Scientist: The target is a helix-turn-helix domain protein from an unclassified Caudoviricetes phage, possibly just one domain of it: MKQMKPYGLVDRNIILNKNLSLEAKGIYGILMSLDGTDFELDEICECVSEGKEVVEKALNELVNHGFISFEK

The starting binder is a nanobody: QVQLQESGGGLVQPGGSLRLSCAASGSISSLASVGWYRQDPGKGRELVALIILSREPKYAGSVKGRFTISRDNAKNTVYLEMSSLKPEDTAVYYCNAGRVSTTPDGSDFWGQGTQVTVSS

In silico complex, binder last:
């Protein structure tokens, strides 16, 4: 598991975006709270009680809005 | 800390078939993407096939309909089924896997490559 920071900074344009689901905003907050910029799915899933399918759906929302990437 | 190792390359006649395998040392189900790239000597690597999360695979136009990417999470292996091979498919084929990244320059994992040669 990556080293966790005591606080994460969130972009208001993402966290207040009405077009993102609660799950997407939650995952975004997790990504901003974990140390580093590159994450495995298991690391993200360990921070939530929901299953991998919910996490993947949230990640797809964030990619579709341009907030994260899966490509180099 | 995923290590990738390709196998299954070789010499084949035009119209032939090959199956490339990419064995992973870590769990591929934890990776956001898996794919195959290829490279001619002196040129950059080009995308051949890619799976992102649970989405439908993407293919380069030049291989669509002839190549199939798949992954078997239980065997921790990514496959590329190649059929109707042409001389222009000759290249070193590389397995690639990626993580979720909050930056556009996130790091990937690469295999060492396996040579595919299609010669008449």

How does it sit?

Colleague: With each chain numbered sequentially, CDR3 runs along the target's Thr37 to Glu40 loop, CDR1 meets target Leu41 and Asp42, and CDR2 reaches the helix bearing Glu56 and Asn60. All three loops touch target Phe70. The structures here are computer models, and every binding effect is predicted from them rather than measured.

Scientist: Does the binder mutation p.Val100Gly, in CDR3, favour binding or disfavour it?

Colleague: It is predicted to disfavour it. Val100 pairs its backbone with target Phe39 and rests against Ile44, Leu59 and Phe70. With glycine, the candidate has no reliable pose, probably because it gives up a hydrophobic anchor and loosens the loop. The starting design remains our baseline.

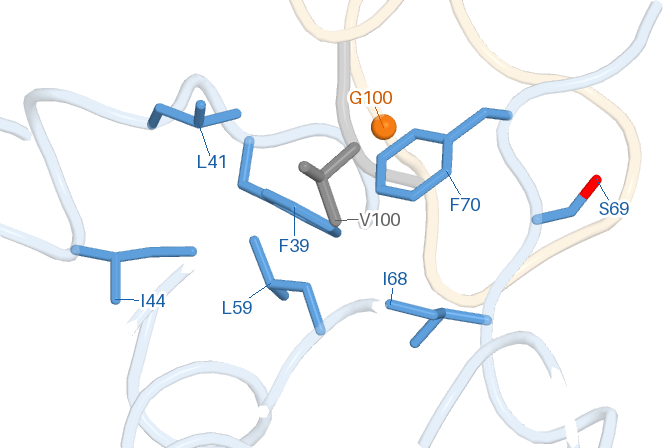
Position 100 with p.Val100Gly near target Phe39, Ile44, Leu59 and Phe70, with the old side chain gray, the new residue orange and target residues blue. Dashes in these pictures mark polar contacts in a single prediction; the text goes by what most predictions agree on, which may be fewer bonds.

Scientist: Does p.Arg99Gln, next door, leave binding unchanged?

Colleague: No, predicted binding goes down. Arg99 lies along target Asp38, Phe39 and Glu40, forming a salt bridge with Asp38. The glutamine candidate cannot be placed with confidence, which suggests this acidic stretch needs the positive charge. Arginine stays.

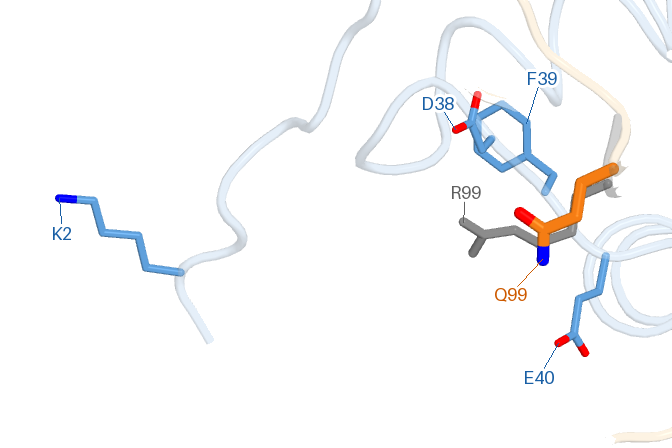
The mutation p.Arg99Gln beside target Asp38, Phe39 and Glu40.

Scientist: How does p.Leu53Asp, in CDR2, alter the way the binder recognises the target?

Colleague: Predicted recognition worsens sharply. Leu53 nestles against target Leu41, Glu56 and Phe70. Aspartate would put a negative charge among greasy groups and beside another acid. That is an inference, since no dependable pose emerges. We keep leucine.

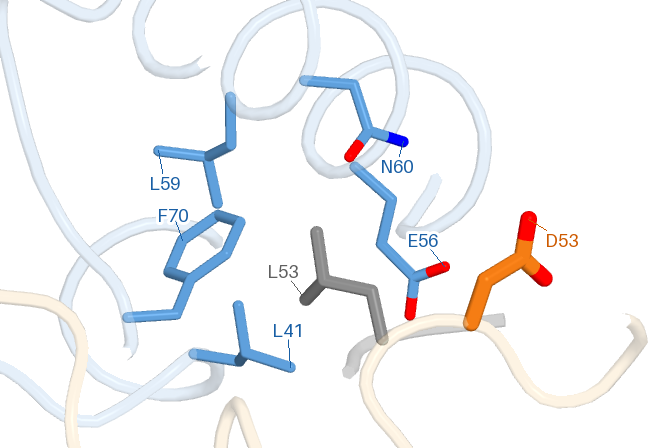
The p.Leu53Asp candidate laid onto the earlier pose, near target Leu41, Glu56 and Phe70.

Scientist: Consider p.Ser30Asn in CDR1. Does it raise, lower or preserve binding?

Colleague: It raises predicted binding. Ser30 pairs its backbone with target Leu41 and hydrogen-bonds to Asp42. Asparagine keeps both interactions and also bonds to the Asp42 backbone, plausibly thanks to its longer reach. Elsewhere, binder Tyr37 gains a bond to target Lys72, while binder Ser33 and Ser101 lose bonds to Phe70 and Ser69. This becomes the baseline.

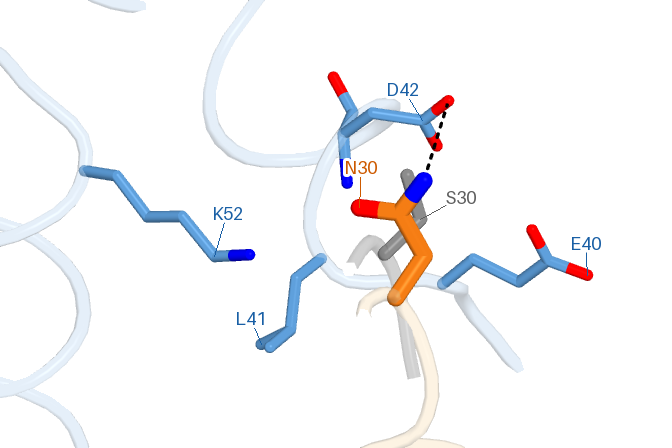
The mutation p.Ser30Asn beside target Glu40, Leu41 and Asp42.

Scientist: True or false: p.Ser107Asp, in CDR3, would cost the binder some binding.

Colleague: False; predicted binding is about the same. Ser107 hydrogen-bonds to target Asp38 through both backbone and side chain. Aspartate keeps only the backbone bond and brings like charges close, so the contacts don't explain the tolerance. With nothing gained, serine stays.

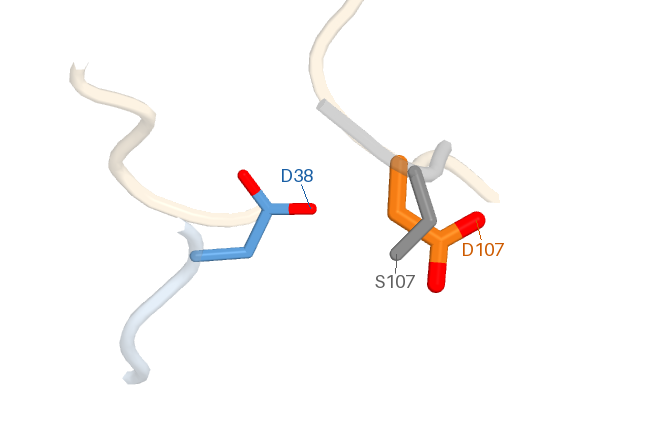
The mutation p.Ser107Asp beside target Asp38.

Scientist: Does p.Gly98Ile, also in CDR3, favour binding or disfavour it?

Colleague: The prediction favours it. Gly98 has no lasting contact with the target, whereas isoleucine lies against Phe70, Glu71 and Lys72. It seems to fill vacant space beside the aromatic ring and the carbon stretches of those charged residues. Binder Ser33 also regains its bond to the Phe70 backbone. Ile98 joins Asn30 in the baseline.

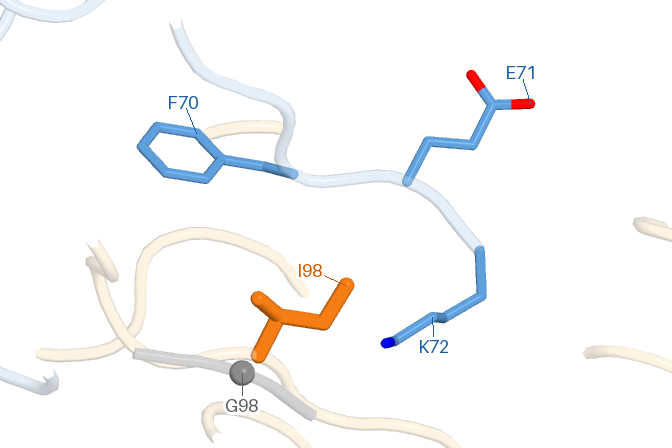
The mutation p.Gly98Ile beside target Phe70, Glu71 and Lys72.

Scientist: Does p.Thr102Arg, further along CDR3, leave binding unchanged?

Colleague: No, predicted binding goes up a great deal. Thr102 touches target Leu31 and Met32 and pairs its backbone with Thr37. Arginine keeps the pairing and the Met32 contact, and hydrogen-bonds to the backbones of Leu31, Met32, Leu34 and Gly36. A target helix ends here, and helix ends expose carbonyl oxygens, which likely suit a positive hydrogen-bond donor. Binder Arg99 also gains a salt bridge to Glu40, and Asn30 another bond to Leu41. Arg102 is carried forward.

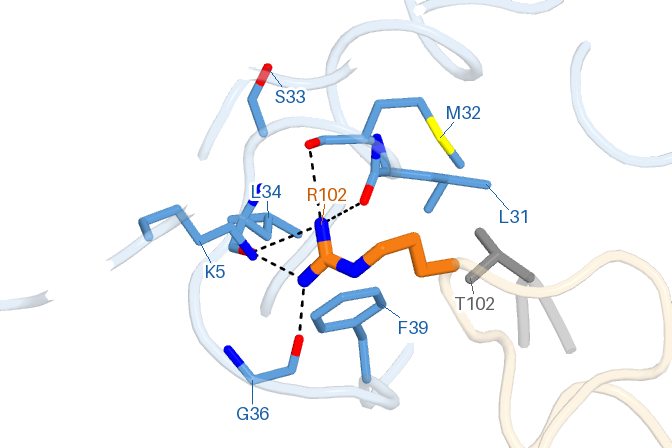
The mutation p.Thr102Arg among target Leu31, Met32, Leu34 and Gly36.

Scientist: How does p.Leu50Ile, in CDR2, alter recognition?

Colleague: Predicted recognition is essentially unchanged. Either side chain leans on target Glu71, so this contact seems indifferent to where the chain branches. The baseline keeps leucine.

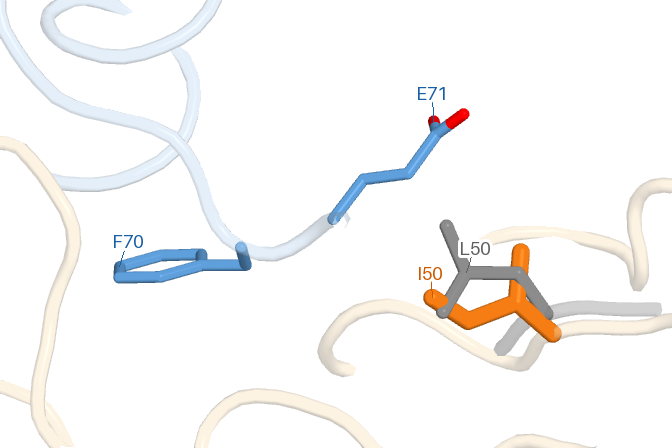
The mutation p.Leu50Ile near target Phe70 and Glu71.

Scientist: Consider p.Asn30Leu, back in CDR1. Does it raise, lower or preserve binding?

Colleague: It lowers predicted binding steeply. Leucine still touches target Glu40 and Asp42 and keeps the backbone pairing with Leu41, but cannot make the amide's hydrogen bonds to Leu41 and Asp42. Binder Arg99 also loses its salt bridges to Asp38 and Glu40. The two side chains are similar in size, so polarity appears to be what matters. Asparagine stays.

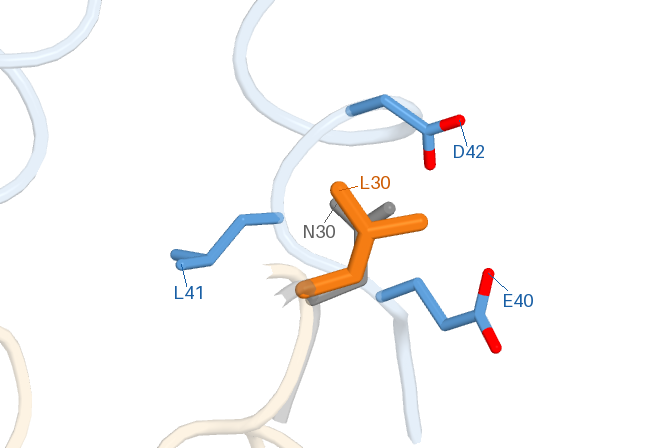
The mutation p.Asn30Leu beside target Glu40, Leu41 and Asp42.

Scientist: True or false: p.Gly106Asp, in CDR3, would cost some binding.

Colleague: True, the models have it losing binding. Gly106 only grazes target Ser69 and Lys72, and aspartate only grazes Thr37. However, binder Pro104 and Asp105 lose their backbone bonds to Ser69 and Lys72. Glycine may permit a loop shape that aspartate disturbs, and we retain it.

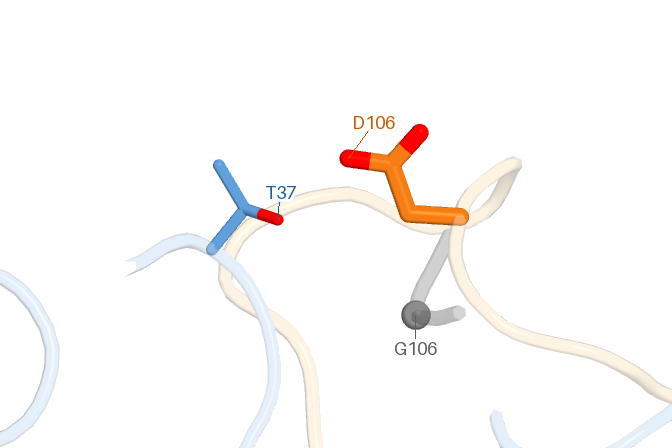
The mutation p.Gly106Asp near target Thr37.

Scientist: Does p.Pro104Gly, in the same loop, favour binding or disfavour it?

Colleague: It disfavours it in the prediction. Pro104 makes a backbone hydrogen bond with target Ser69, while glycine merely brushes Ile68 and Ser69. Binder Arg99 also loses its Glu40 salt bridge. Proline's rigidity probably holds the loop in register, and it stays.

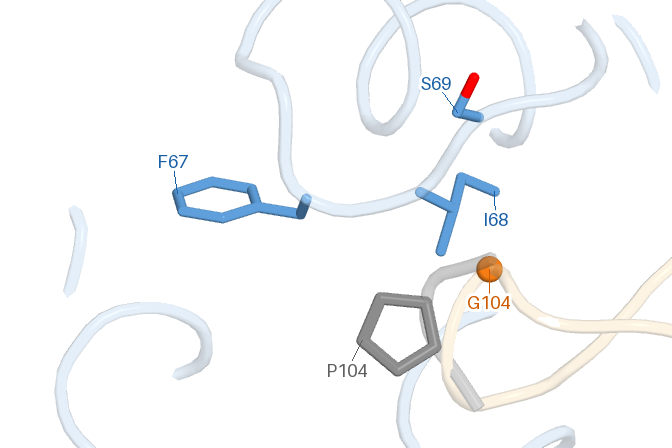
The mutation p.Pro104Gly near target Phe67, Ile68 and Ser69.

Scientist: Does p.Ile52Leu, in CDR2, leave binding unchanged?

Colleague: No, computed binding goes down. Both residues contact target Phe70, but binder Ser54 loses its backbone bond to Glu56, and Asn30 a bond to Leu41. Different branching may nudge the loops, though the direct contact explains little. We keep isoleucine.

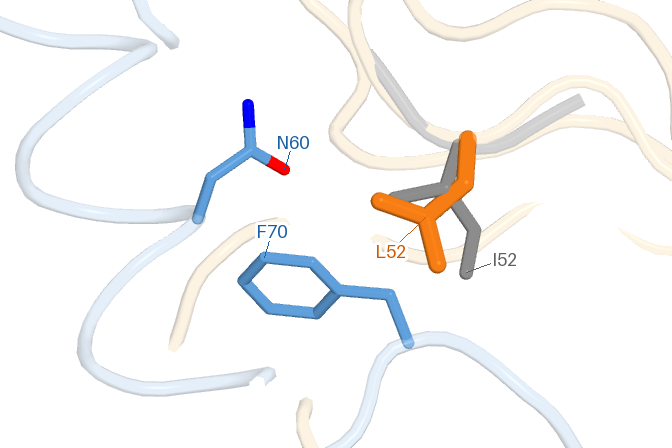
The mutation p.Ile52Leu near target Asn60 and Phe70.

Scientist: How does p.Asn96Ser, at the base of CDR3, alter recognition?

Colleague: Recognition is predicted to worsen. Asn96 hardly reaches target Lys72, and serine makes no steady contact. So small a difference doesn't account for the drop; asparagine might support the loop itself. The baseline stands.

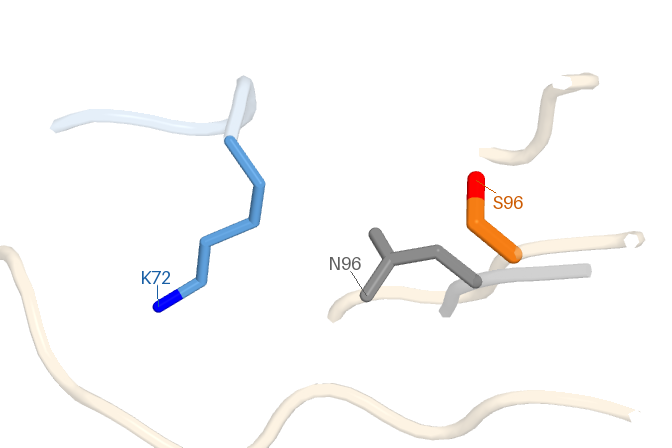
The mutation p.Asn96Ser near target Lys72.

Scientist: Consider p.Leu53Phe in CDR2. Does it raise, lower or preserve binding?

Colleague: It lowers modelled binding. Leu53 now sits against target Leu41, Glu56 and Leu59, and phenylalanine adds Phe70. But binder Ser54 loses its backbone bond to Glu56, and Arg55 its bond to Asn64, as if the ring displaces the loop. Given the aspartate result too, this site seems to prefer a medium-sized hydrophobic residue. Leucine stays.

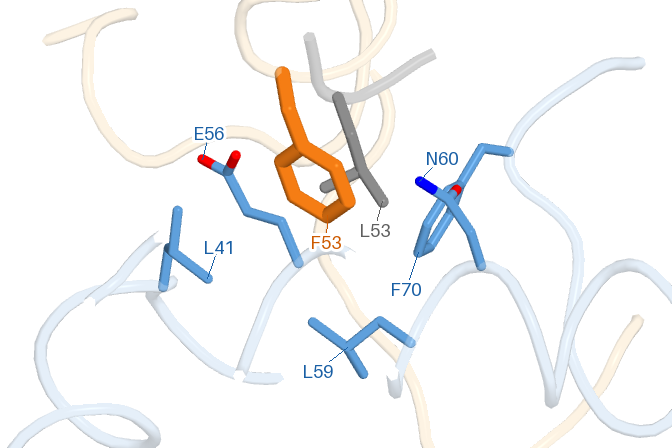
The mutation p.Leu53Phe among target Leu41, Glu56, Leu59 and Phe70.

Scientist: True or false: p.Ser33Arg, in CDR1, would cost some binding.

Colleague: True, and the predicted loss is large. Like serine, arginine touches target Phe70 and bonds to its backbone. Yet framework residue Tyr37 loses both its hydrogen bond and its packing with target Lys72. Crowding, or a positive charge near that lysine, may be responsible. We keep serine.

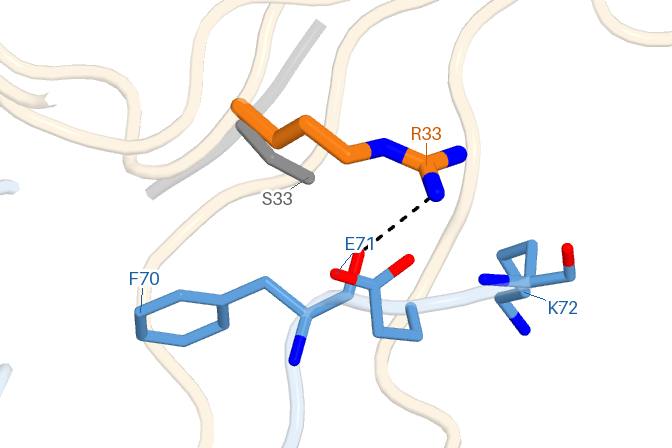
The mutation p.Ser33Arg near target Phe70, Glu71 and Lys72.

Scientist: Does its neighbour p.Ala32Glu favour binding or disfavour it?

Colleague: It is predicted to disfavour it strongly. Ala32 tucks against target Phe70, and with glutamate the models settle on no trustworthy pose. A larger, charged group probably fits poorly beside that ring, with target Glu40 also nearby. Alanine stays.

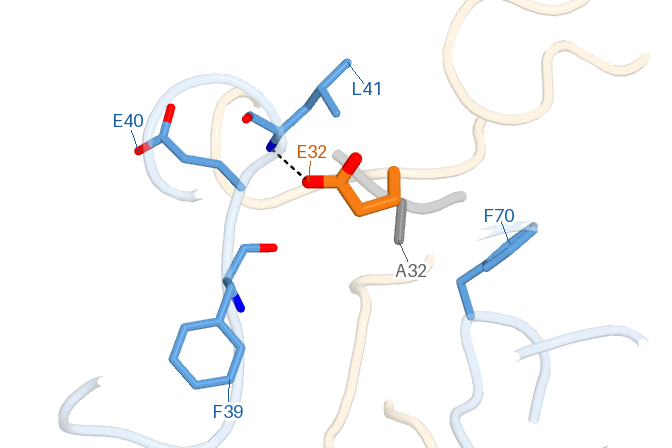
The mutation p.Ala32Glu near target Glu40, Leu41 and Phe70.

Scientist: Does p.Ser54Ala, in CDR2, leave binding unchanged?

Colleague: Yes, roughly unchanged in the prediction. Ser54 hydrogen-bonds to target Glu56 through backbone and side chain, while alanine scarcely touches it. Those bonds may be worth little because water can replace them, or new contacts from binder Leu53 to Phe70 and Arg55 to Asn60 may compensate. The baseline keeps serine.

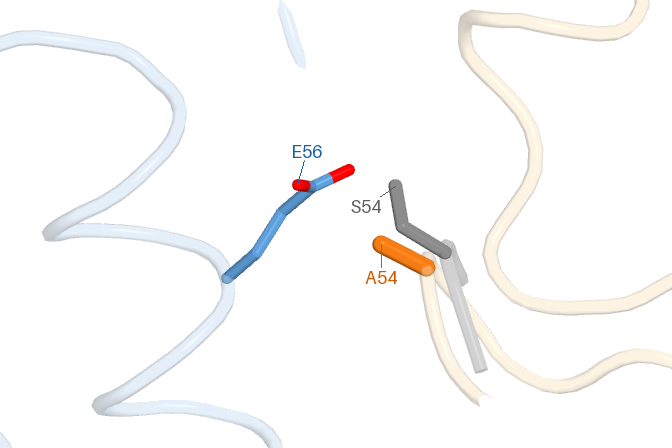
The mutation p.Ser54Ala beside target Glu56.

Scientist: How does p.Arg102Tyr, in CDR3, alter recognition?

Colleague: Predicted recognition worsens. Tyrosine finds packing against target Ile14, Tyr28, Met32 and Ile68, but gives up arginine's hydrogen bonds around the helix end and the backbone pairing with Thr37. Binder Val100 also loses touch with Phe70. Since threonine trails arginine too, satisfying those backbone groups seems worth more than nonpolar contact. Arginine stays.

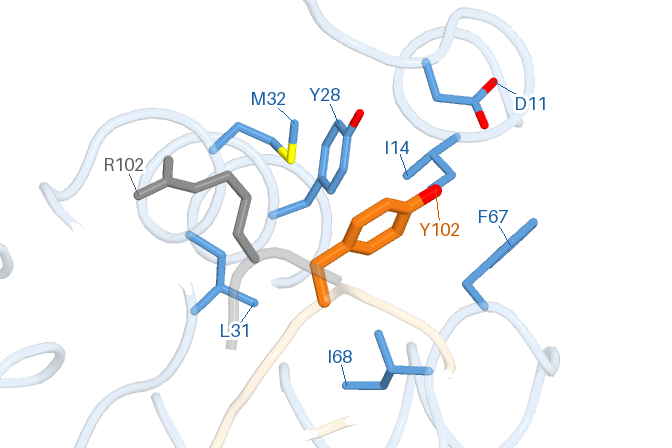
The mutation p.Arg102Tyr among target Ile14, Tyr28, Met32 and Ile68.

Scientist: Which design comes out best overall?

Colleague: The one carrying p.Ser30Asn, p.Gly98Ile and p.Thr102Arg. It is predicted to bind far better than the start, with a confidently modelled interface: QVQLQESGGGLVQPGGSLRLSCAASGSISNLASVGWYRQDPGKGRELVALIILSREPKYAGSVKGRFTISRDNAKNTVYLEMSSLKPEDTAVYYCNAIRVSRTPDGSDFWGQGTQVTVSS

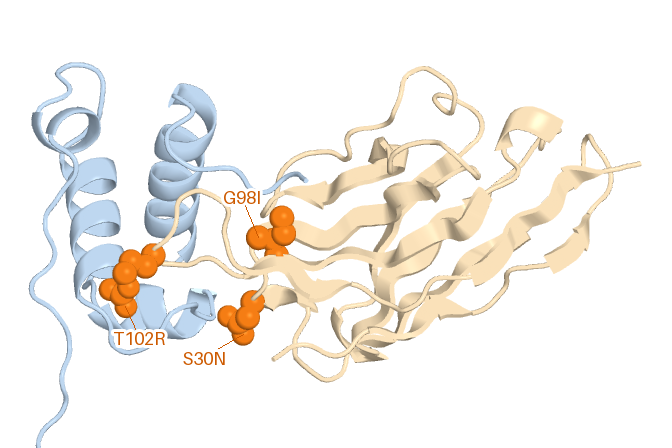
The whole final complex, with the target pale blue, the binder pale orange and the side chains that differ from the start as orange spheres.

Scientist: So what does this target want from a binder?

Colleague: The predictions favour hydrophobic side chains fitted around target Phe70 and the neighbouring Leu41, Ile44 and Leu59: valine at binder position 100, isoleucine at 98 and 52, and leucine at 53. They favour arginine at 102 for the helix-end backbone, arginine at 99 for the acidic loop, and asparagine at 30 for hydrogen bonds to target Leu41 and Asp42. Binder Pro104, Gly106 and Asn96 are worth keeping, perhaps for loop shape, while positions 50, 54 and 107 each tolerate the substitution tried.

The predictions argue against large charged residues at 32 and 33, an acid or an aromatic ring at 53, stripping the side chain from 100 or the charge from 99, and trading hydrogen bonds for nonpolar contact at 30 or 102.